Mutating an antibody Fv against a DUF5675 domain-containing protein

The target is a DUF5675 domain-containing protein: MKTVQIYRTWHDKSEPTSKQTLGFMTVQDEFGRPLFAGICMERGWVDNKKMVSCIPVGLYEIRLEKSPRFNRLLWEVYGVENRSECKFHAANYWFQLNGCIAPGQLLKDINKDGYYDVTNSRNTLNNFHAAMGNDTRAILHISNK

The starting antibody Fv, numbered sequentially along each chain, is: VH: QVQLQESGPGLVKPSETLSLTCTVSGFSIKDSDLHWVRQAPGKGLEWLGVIYPSKKPNYNTPFTSRLTISVDTSKNQFSLKLSSVTAADTAVYYCARELDDALEHWGQGTLVTVSS VL: EIVLTQSPDFQSVTPKEKVTITCRASQSVEDNLHWYQQKPDQSPKLLIKHASELLSGIPSRFSGSGSGTDFTLTINSLEAEDAATYYCQQDYGWPRTFGQGTKLEIK

A model of the two together, with the target as the first chain:
């Protein structure tokens, strides 16, 4: 099985509520050979609260599922305690996420609101899907660095 | 078959609150990015705001103090309230559903006139 | 905010001719640009998403191209039913913005 790694490298400390988590993500085949690398953006950590928090660190199964919201196949994270509909999807801004993971190419403050955004999220998502090939299941490991 | 339908009063007095409802069918409202767009007579399209599945709205900058967008999933409805209206708020108001980043499905629009 | 400037604002056109409408963004919007058609007394209709992706059910005479700041909508053989106002729209920046519109009328 391919492995997707997310390394959370920066955590917003805004009061009263953390807004975003930034990091990078990789895909490796079963031999550890790199297939993909990108930037990722998530919501801030808010105690795994539904619709506002990123998901906990740990190991997950991910599966390729059709998303009605986006009208396409997207990778969905399974086995998250008290969560559902946690997916990898395109978004440039942290507030477009509910607990999902947005891949991107670079960090930039596109709307000048003082929070970093990600560029090329749609194209980076497509490159992630290409790296996953014909697989429909994979392992996701989320860690703090 | 996806449908969106705007409803509400066609005439609103200045300084009052404009209130509209969009009733939807043929898709899951709870999983959708839902938008309001308006068009003043003879003018172009103006994006007002969006509400996400988290029920958190985000508004176009000039409207942040006056605009409220909310959703009622049990009624298959989402709504717009625009407070302290003036004649400049006279427009056709559209609800729309985003699919794959673009506004793919639109209501037929409802004209709201602000006049004393 | 990102300003979208369409050209021309208005054009009187002859059926069967090729029509080109441009949309220029004040900064790069990547490929996050969409085209809508609005006929008189109707709601807008999505034609093209992501600069060049033609929606199912839209006639093949419509096409889109471009990326970054310069985008083009093309109607290769104009039909009388294509008389409408056309809008570009970006979703890269915040807020989302529309171009001012291009009105096509039949001569």
């Amino acid at each position: 099985m391919k492995t997707v790694q997310i390394y959370r490298t920066w955590h917003d400390k805004s009061e009263p509520t953390s807004k975003q988590t930034l990091g990078f993500m990789t895909v490796q085949d079963e031999f550890g050979r790199p297939l993909f690398a990108g930037i990722c953006m998530e919501r801030g950590w808010v105690d795994n609260k539904k619709m506002v928090s990123c998901i906990p660190v740990g190991l997950y199964e991910i599966r390729l599922e059709k998303s009605p919201r986006f009208n396409r196949l997207l990778w969905e994270v399974y086995g998250v305690e008290n969560r559902s509909e946690c997916k990898f999807h395109a978004a440039n801004y942290w507030f477009q996420l509910n607990g999902c993971i947005a891949p991107g190419q670079l960090l930039k403050d596109i709307n000048k609101d003082g929070y970093y955004d990600v560029t090329n999220s749609r194209n980076t998502l497509n490159n992630f899907h290409a790296a996953m090939g014909n697989d429909t299941r994979a392992i996701l490991h989320i860690s703090n660095k | 078959q996806v449908q969106l339908q705007e409803s509400g009063p066609g005439l609103v007095k200045p300084s009052e609150t404009l209130s509209l409802t969009c009733t939807v069918s043929g898709f899951s409202i709870k999983d959708s990015d839902l938008h309001w767009v308006r068009q003043a007579p003879g003018k172009g399209l103006e994006w007002l705001g969006v509400i996400y599945p988290s029920k958190k709205p985000n508004y176009n900058t000039p409207f942040t103090s006056r605009l409220t967008i909310s959703v009622d999933t049990s009624k298959n409805q989402f709504s717009l309230k625009l407070s302290s209206v003036t004649a400049a708020d006279t427009a056709v108001y559209y609800c729309a559903r985003e699919l794959d980043d673009a506004l793919e499905h639109w209501g037929q629009g409802t004209l709201v006139t602000v006049s004393s | 905010e990102i300003v979208l400037t369409q050209s021309p604002d208005f054009q009187s056109v002859t059926p069967k001719e090729k029509v080109t409408i441009t949309c220029r963004a004040s900064q790069s919007v990547e490929d996050n640009l969409h085209w809508y058609q609005q006929k008189p007394d109707q709601s807008p209709k999505l034609l093209i998403k992501h600069a060049s992706e033609l929606l199912s059910g839209i006639p093949s005479r419509f096409s889109g191209s471009g990326s970054g700041t310069d985008f083009t909508l093309t109607i290769n053989s104009l039909e009388a039913e294509d008389a409408a106002t056309y809008y570009c729209q970006q979703d890269y920046g915040w807020p989302r913005t529309f171009g001012q519109g291009t009105k096509l009328e039949i001569k």

However plausible they look, all structures and binding effects here are computed predictions, not measurements.

The first mutant, heavy-chain I29→V with light-chain W94→Q, versus the starting design: stronger predicted binding. Light-chain W94 packs against target F95 and N111 and makes a backbone hydrogen bond to target Y93. Glutamine keeps that bond and the F95 contact, but rests against Y93 instead of N111, while heavy-chain K56 gains contact with target W94. Heavy-chain position 29 has no lasting contact either way, so the slimmer glutamine is the likelier cause, though it is not tested alone. This mutant becomes the parent, the best design so far, on which the next is built.

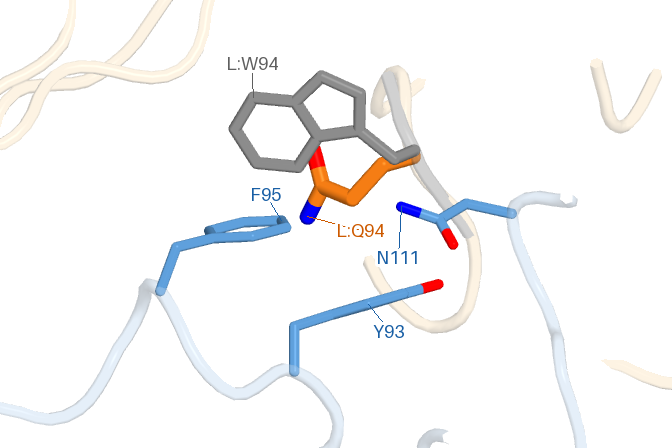
Light-chain W94→Q beside target Y93, F95 and N111, with the old side chain gray, the new one orange and target residues blue. In every panel, a dashed line is a polar contact in that particular model; the discussion ignores those that don't recur across predictions.

With heavy-chain D100→P and light-chain E30→D, the complex is predicted to weaken. Proline settles against target F70, which the aspartate only grazed. Light-chain E30, however, lay against target N120 and hydrogen-bonded to its backbone, and aspartate, one methylene shorter, hardly reaches it. Lost reach may explain the result, although proline could also strain the heavy-chain loop. The parent stays.

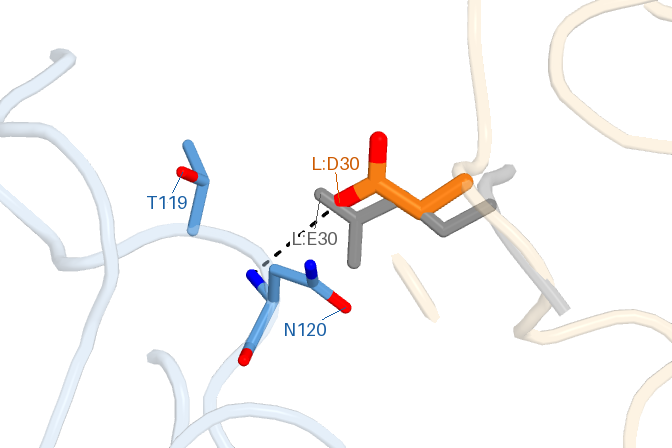
Light-chain E30→D beside target T119 and N120.

The predicted effect of heavy-chain K56→N and D101→F on binding is positive. Asparagine gives up the lysine's packing against target W94 and F95. At heavy-chain position 101, an aspartate that merely brushed target R122 becomes a phenylalanine resting on target A90. Replacing an underused charge with a nonpolar contact plausibly supplies the gain, but the two mutations cannot be separated. Both enter the parent.

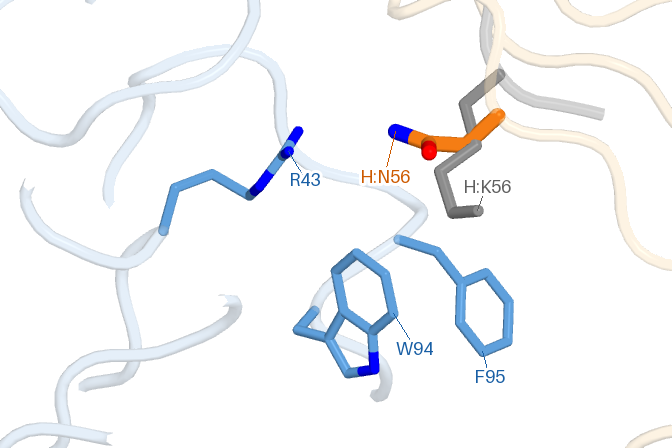
Heavy-chain K56→N beside target R43, W94 and F95.

Assessed for binding, the mutant with heavy-chain D33→N and light-chain D31→N is expected to hold the target about as strongly as the parent. The neutral amides lose salt bridges to target R69 and R122, respectively. Meanwhile heavy-chain P53 shifts from target R69 to N98, heavy-chain S54 hydrogen-bonds to target R43, and heavy-chain D100 meets target F70. These contacts may compensate, or the bridges may be worth little. Neither mutation is kept.

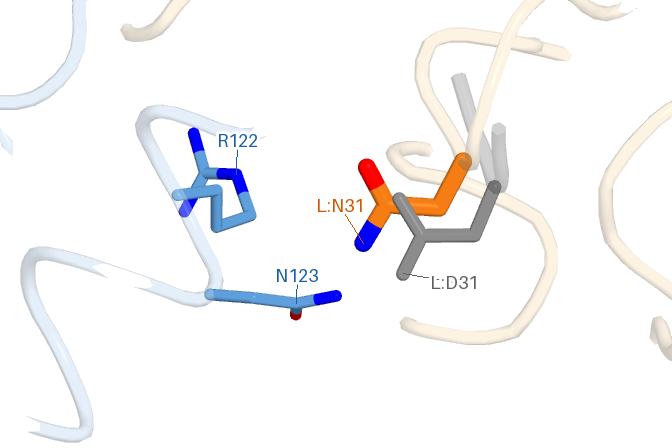
Light-chain D31→N beside target R122 and N123.

Next come heavy-chain L99→V and light-chain Q94→R. Predicted verdict: neutral. Valine only skims target P68 through N71, whereas leucine packed against N71. Arginine stays against target Y93 but loses the glutamine's backbone hydrogen bond there and its contact with target F95. Heavy-chain D100 gains a backbone-to-backbone hydrogen bond with target R69 and packing against F70, perhaps balancing the losses. The parent is unchanged.

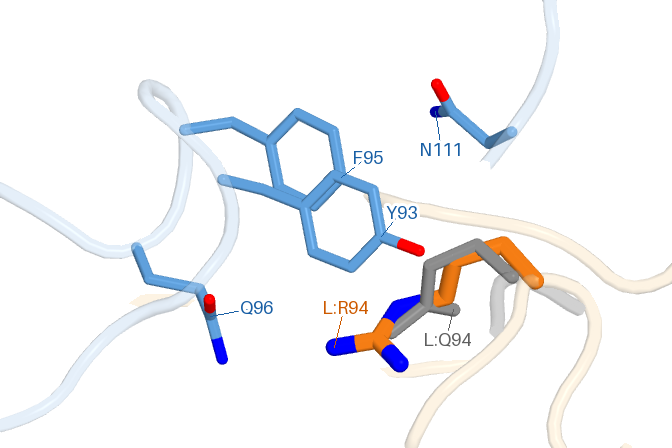
Light-chain Q94→R beside target Y93, F95, Q96 and N111.

Against the target, the mutant with light-chain D31→I and G93→P is predicted to perform worse than the parent. Isoleucine loses the salt bridge to target R122. Proline gains packing against target I110, but neighboring light-chain Y92 loses its backbone hydrogen bond to target Y93 while picking up contact with target N92. Since the same bridge was lost earlier without net cost, suspicion falls on proline distorting the backbone, though isoleucine may contribute. Both are dropped.

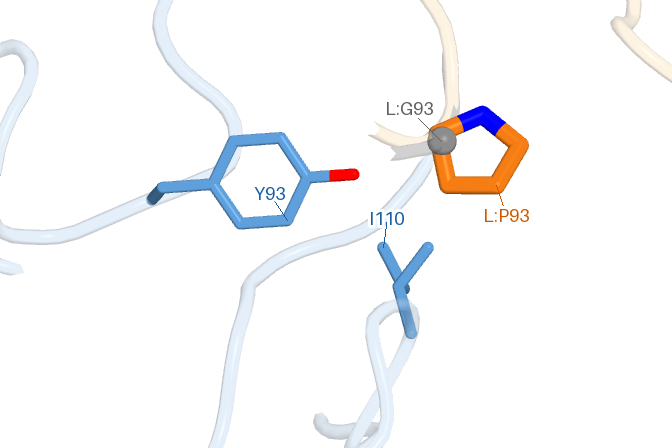
Light-chain G93→P beside target Y93 and I110.

Heavy-chain S54→N and E98→D versus the parent: equivalent in predicted binding. The serine makes a backbone hydrogen bond to target N98. Asparagine nestles against target M51 and N98, hydrogen-bonding to N98 and to the backbone of F95 and L97. Heavy-chain D98 just grazes target R69, where glutamate had no lasting contact. The added bonds bring no evident benefit, possibly because polar groups must shed water to form them. The parent stays.

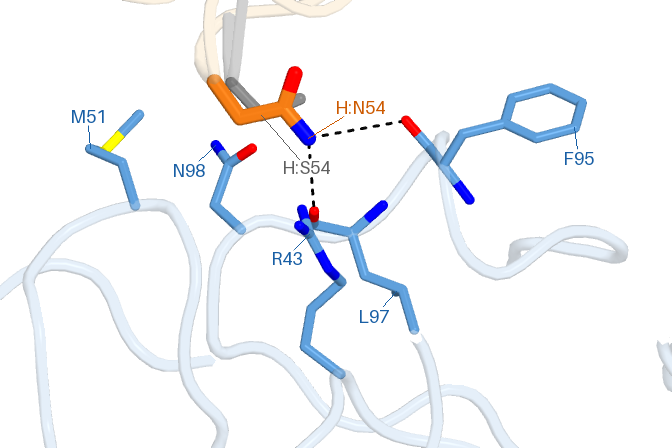
Heavy-chain S54→N beside target M51, F95, L97 and N98.

With heavy-chain P53→S and N58→L, the modelled complex holds about as well as before. Serine trades the proline's packing against target R69 for a hydrogen bond to target N98. Leucine lies against target F95 as asparagine did, suggesting that this contact can be made by either a polar or a nonpolar side chain. Neither mutation is carried forward.

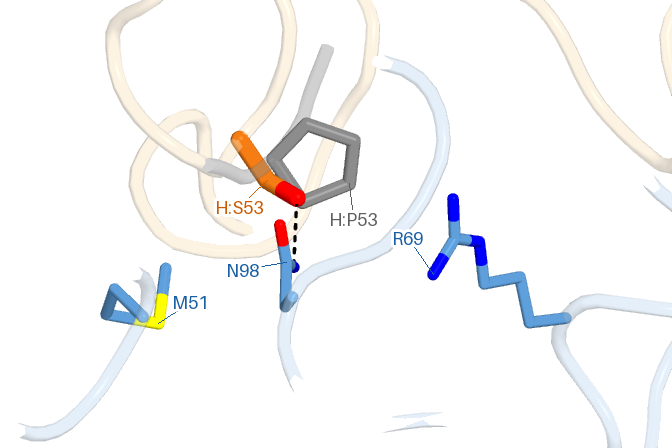
Heavy-chain P53→S beside target M51, R69 and N98.

The predicted effect of heavy-chain Y52→F and light-chain E30→R is strongly negative. In the parent, the tyrosine packs against target F95 and Q96, and the glutamate hydrogen-bonds to the backbone of target N120. The mutant cannot be placed reliably on the target, so there are no new contacts to explain the result. Removing the hydroxyl, reversing a charge near target R122, or both could be responsible. The parent stands.

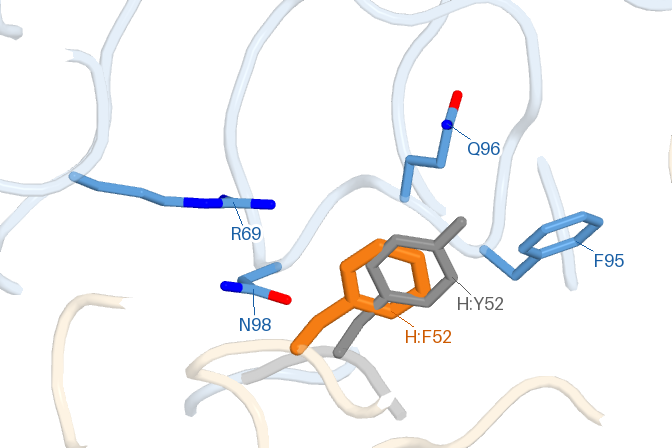
Heavy-chain Y52→F with target R69, F95, Q96 and N98.

When heavy-chain E98→D and L99→V are assessed together, the mutant is predicted to bind more strongly than the parent. Aspartate only brushes target R69, but valine now packs against both target F70 and N71, where leucine engaged just N71. Heavy-chain D100 also gains contact with target F70, and heavy-chain F101 with target Q96. Each mutation appeared earlier in a neutral pair, so shortening both neighbors together may let this loop, CDR-H3, sit more snugly. Both join the parent.

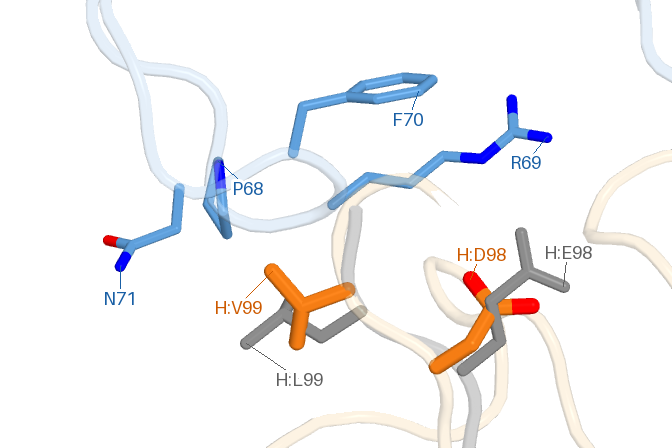
Heavy-chain E98→D and L99→V beside target P68, R69, F70 and N71.

The next mutant carries heavy-chain P53→I and light-chain L54→S. Computed verdict: neutral. Isoleucine takes over the proline's contact with target R69, and light-chain position 54 has no persistent contact in either form. Heavy-chain N56 and light-chain Q94 gain hydrogen bonds, while CDR-H3 loses contacts with target P68, F70 and Q96, perhaps an even exchange. The parent is retained.

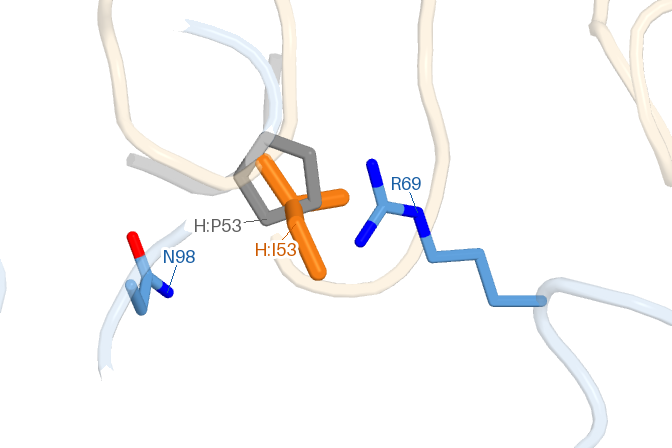
Heavy-chain P53→I beside target R69 and N98.

Against the target, heavy-chain Y52→N with light-chain G93→E fares far worse than the parent in the prediction. The tyrosine packs against target F95 and Q96 and, in this parent, hydrogen-bonds to Q96. Asparagine scarcely reaches that surface, and heavy-chain N58 also loses target F95. The new glutamate, like the glycine, makes only glancing contacts, but adjacent light-chain Q94 loses target Y93. Removing the aromatic ring seems the likelier main cause. Both mutations are discarded.

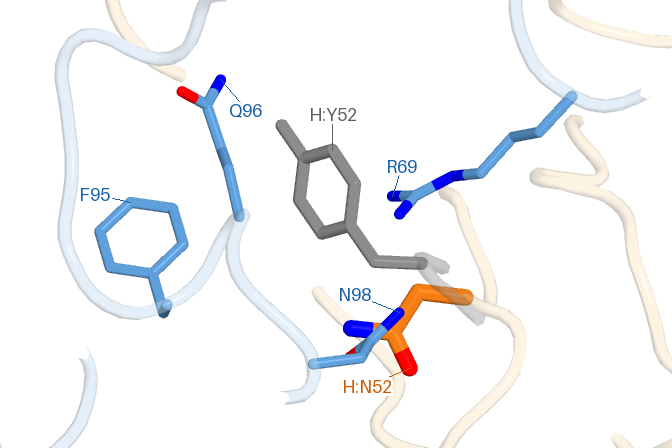
Heavy-chain Y52→N beside target R69, F95, Q96 and N98.

Heavy-chain N56→T and light-chain H50→E versus the parent: about equal in computed binding. Threonine hydrogen-bonds to target R43, which asparagine only grazed. Glutamate keeps the histidine's packing against target R122 and adds a salt bridge, but light-chain D31 and E53 lose theirs to that arginine. The extra acid appears to replace existing partners instead of adding to them. The parent stays.

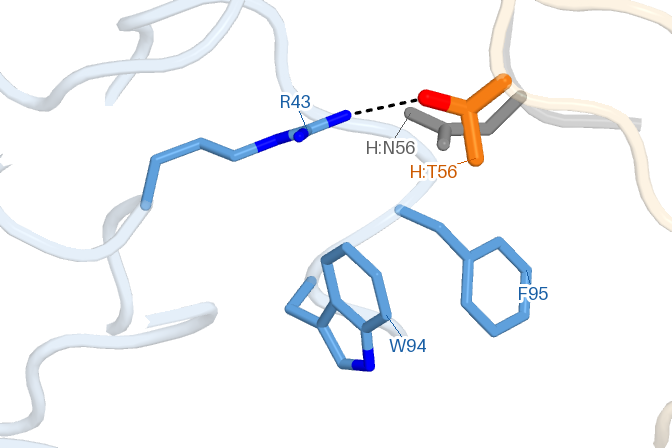
Heavy-chain N56→T beside target R43, W94 and F95.

Owing to heavy-chain S54→E and N58→G, the modelled complex weakens. Where serine simply touched target N98, glutamate packs against target L97 and N98, bonds to the N98 backbone and forms a salt bridge with target R69. Glycine, lacking a side chain, gives up target F95, and CDR-H3 loses contacts with target P68 and Q96. Uncovering F95 or loosening the backbone may outweigh the new polar contacts. Neither mutation is kept.

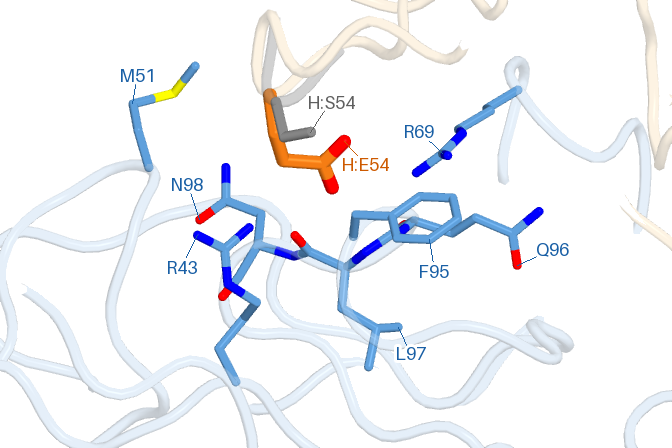
Heavy-chain S54→E among target residues including R69, L97 and N98.

The expected effect of heavy-chain D33→E and S54→Y on binding is negative. Glutamate preserves the salt bridge to target R69 and adds packing there, while tyrosine keeps the contact with target N98 and reaches M51. Heavy-chain F101 loses target Q96, but that also happened in a neutral mutant. The contacts do not explain this result well, though the larger side chains might crowd the site. The parent is unchanged.

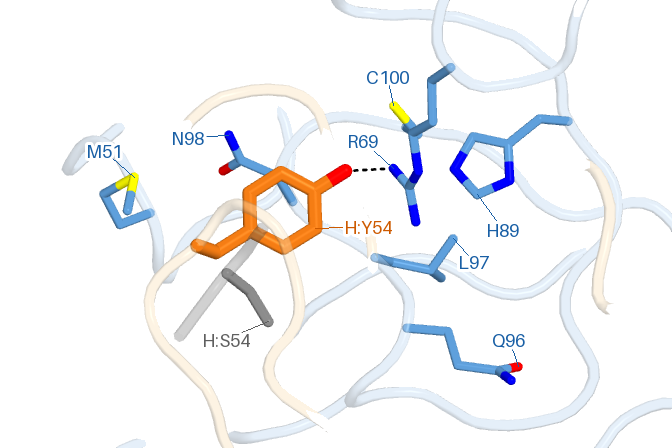
Heavy-chain S54→Y among target residues including M51, R69 and N98.

Assessed for binding, the mutant with heavy-chain D33→W and light-chain E53→Q is predicted to hold the target far less strongly than the parent. Tryptophan lies against target R69 and Q96 but cannot form the salt bridge to R69, and glutamine loses the bridge to target R122. Heavy-chain P53 and R97 also lose target R69 and P68, respectively. Each bridge has vanished before without net cost, so tryptophan's bulk, or losing both without adequate replacement, may be the problem. Both mutations are dropped.

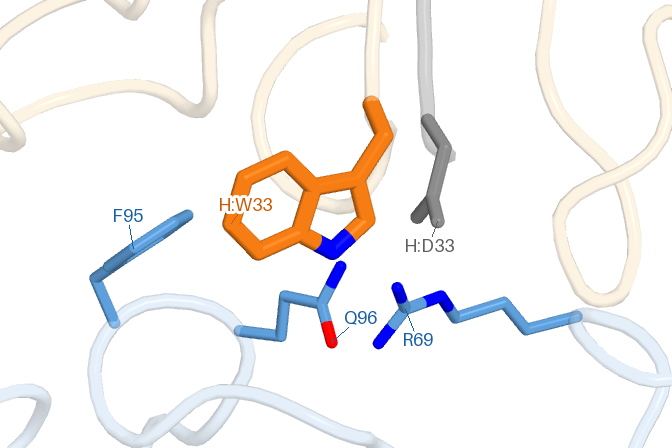
Heavy-chain D33→W beside target R69, F95 and Q96.

Now take heavy-chain Y52→E and S54→Y. Predicted verdict: a large loss. Glutamate forms a salt bridge with target R69 but abandons the original tyrosine's contacts with target F95 and Q96. The new tyrosine touches target M51, where serine touched N98. Heavy-chain N58, R97 and F101 also lose contacts with target F95, P68 and Q96, respectively. A salt bridge and a nearby ring apparently cannot replace the ring at heavy-chain position 52. The parent stays.

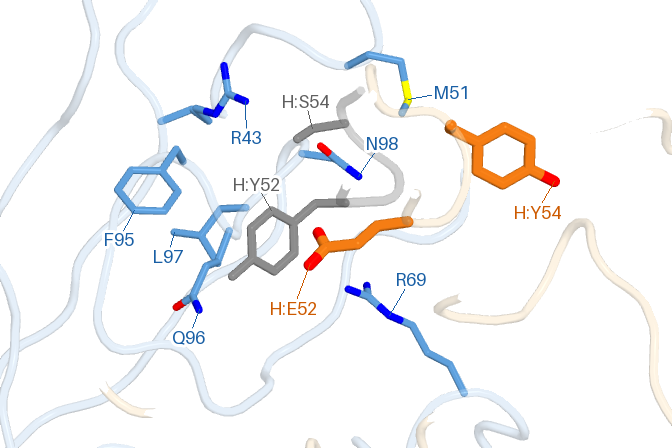
Heavy-chain Y52→E and S54→Y among target residues including M51, R69, F95, Q96 and N98.

The best design overall carries heavy-chain I29→V, K56→N, E98→D, L99→V and D101→F, plus light-chain W94→Q. It is predicted to bind far better than the starting design, with moderate confidence in the modelled interface.

Its sequence is: VH: QVQLQESGPGLVKPSETLSLTCTVSGFSVKDSDLHWVRQAPGKGLEWLGVIYPSKNPNYNTPFTSRLTISVDTSKNQFSLKLSSVTAADTAVYYCARDVDFALEHWGQGTLVTVSS VL: EIVLTQSPDFQSVTPKEKVTITCRASQSVEDNLHWYQQKPDQSPKLLIKHASELLSGIPSRFSGSGSGTDFTLTINSLEAEDAATYYCQQDYGQPRTFGQGTKLEIK

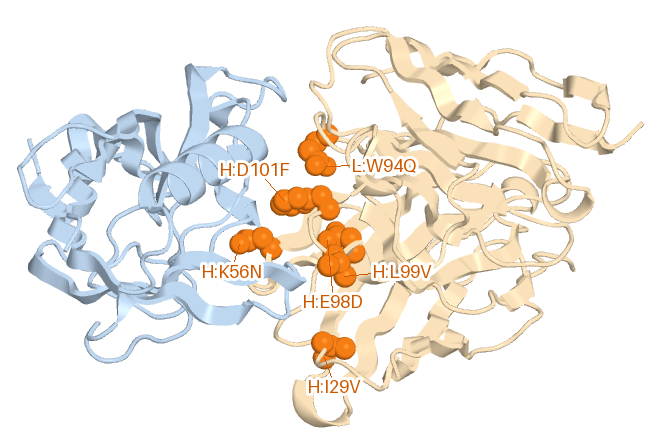
The whole final complex, with the target pale blue, the binder pale orange and the side chains that differ from the start as orange spheres.

The predictions favor a binder that covers target F95 and Q96, with tyrosine at heavy-chain position 52 and a side chain such as asparagine or leucine at 58. Every mutant replacing that tyrosine fares far worse, although each carries a second mutation. They also favor compact heavy-chain D98 and V99 together, alongside aromatic F101, so that CDR-H3 lies against target F70, N71, A90 and Q96. On the light chain, the favored arrangement has E30 long enough to reach target N120, the Y92 backbone bonded to target Y93, glycine at 93 and glutamine at 94.

Acidic side chains suit the target's arginines, with heavy-chain D33 facing target R69 and light-chain D31 and E53 facing target R122. These bridges appear exchangeable for other contacts, however, and another acid brings no evident gain. As far as paired mutations can show, the predictions argue against enlarging heavy-chain D33, placing tyrosine or glutamate at heavy-chain 54, stripping heavy-chain 58 to glycine, shortening light-chain E30 or reversing its charge, and putting proline at heavy-chain 100 or light-chain 93. Overall, they favor preserving close packing around the target's aromatic residues over simply adding polar contacts.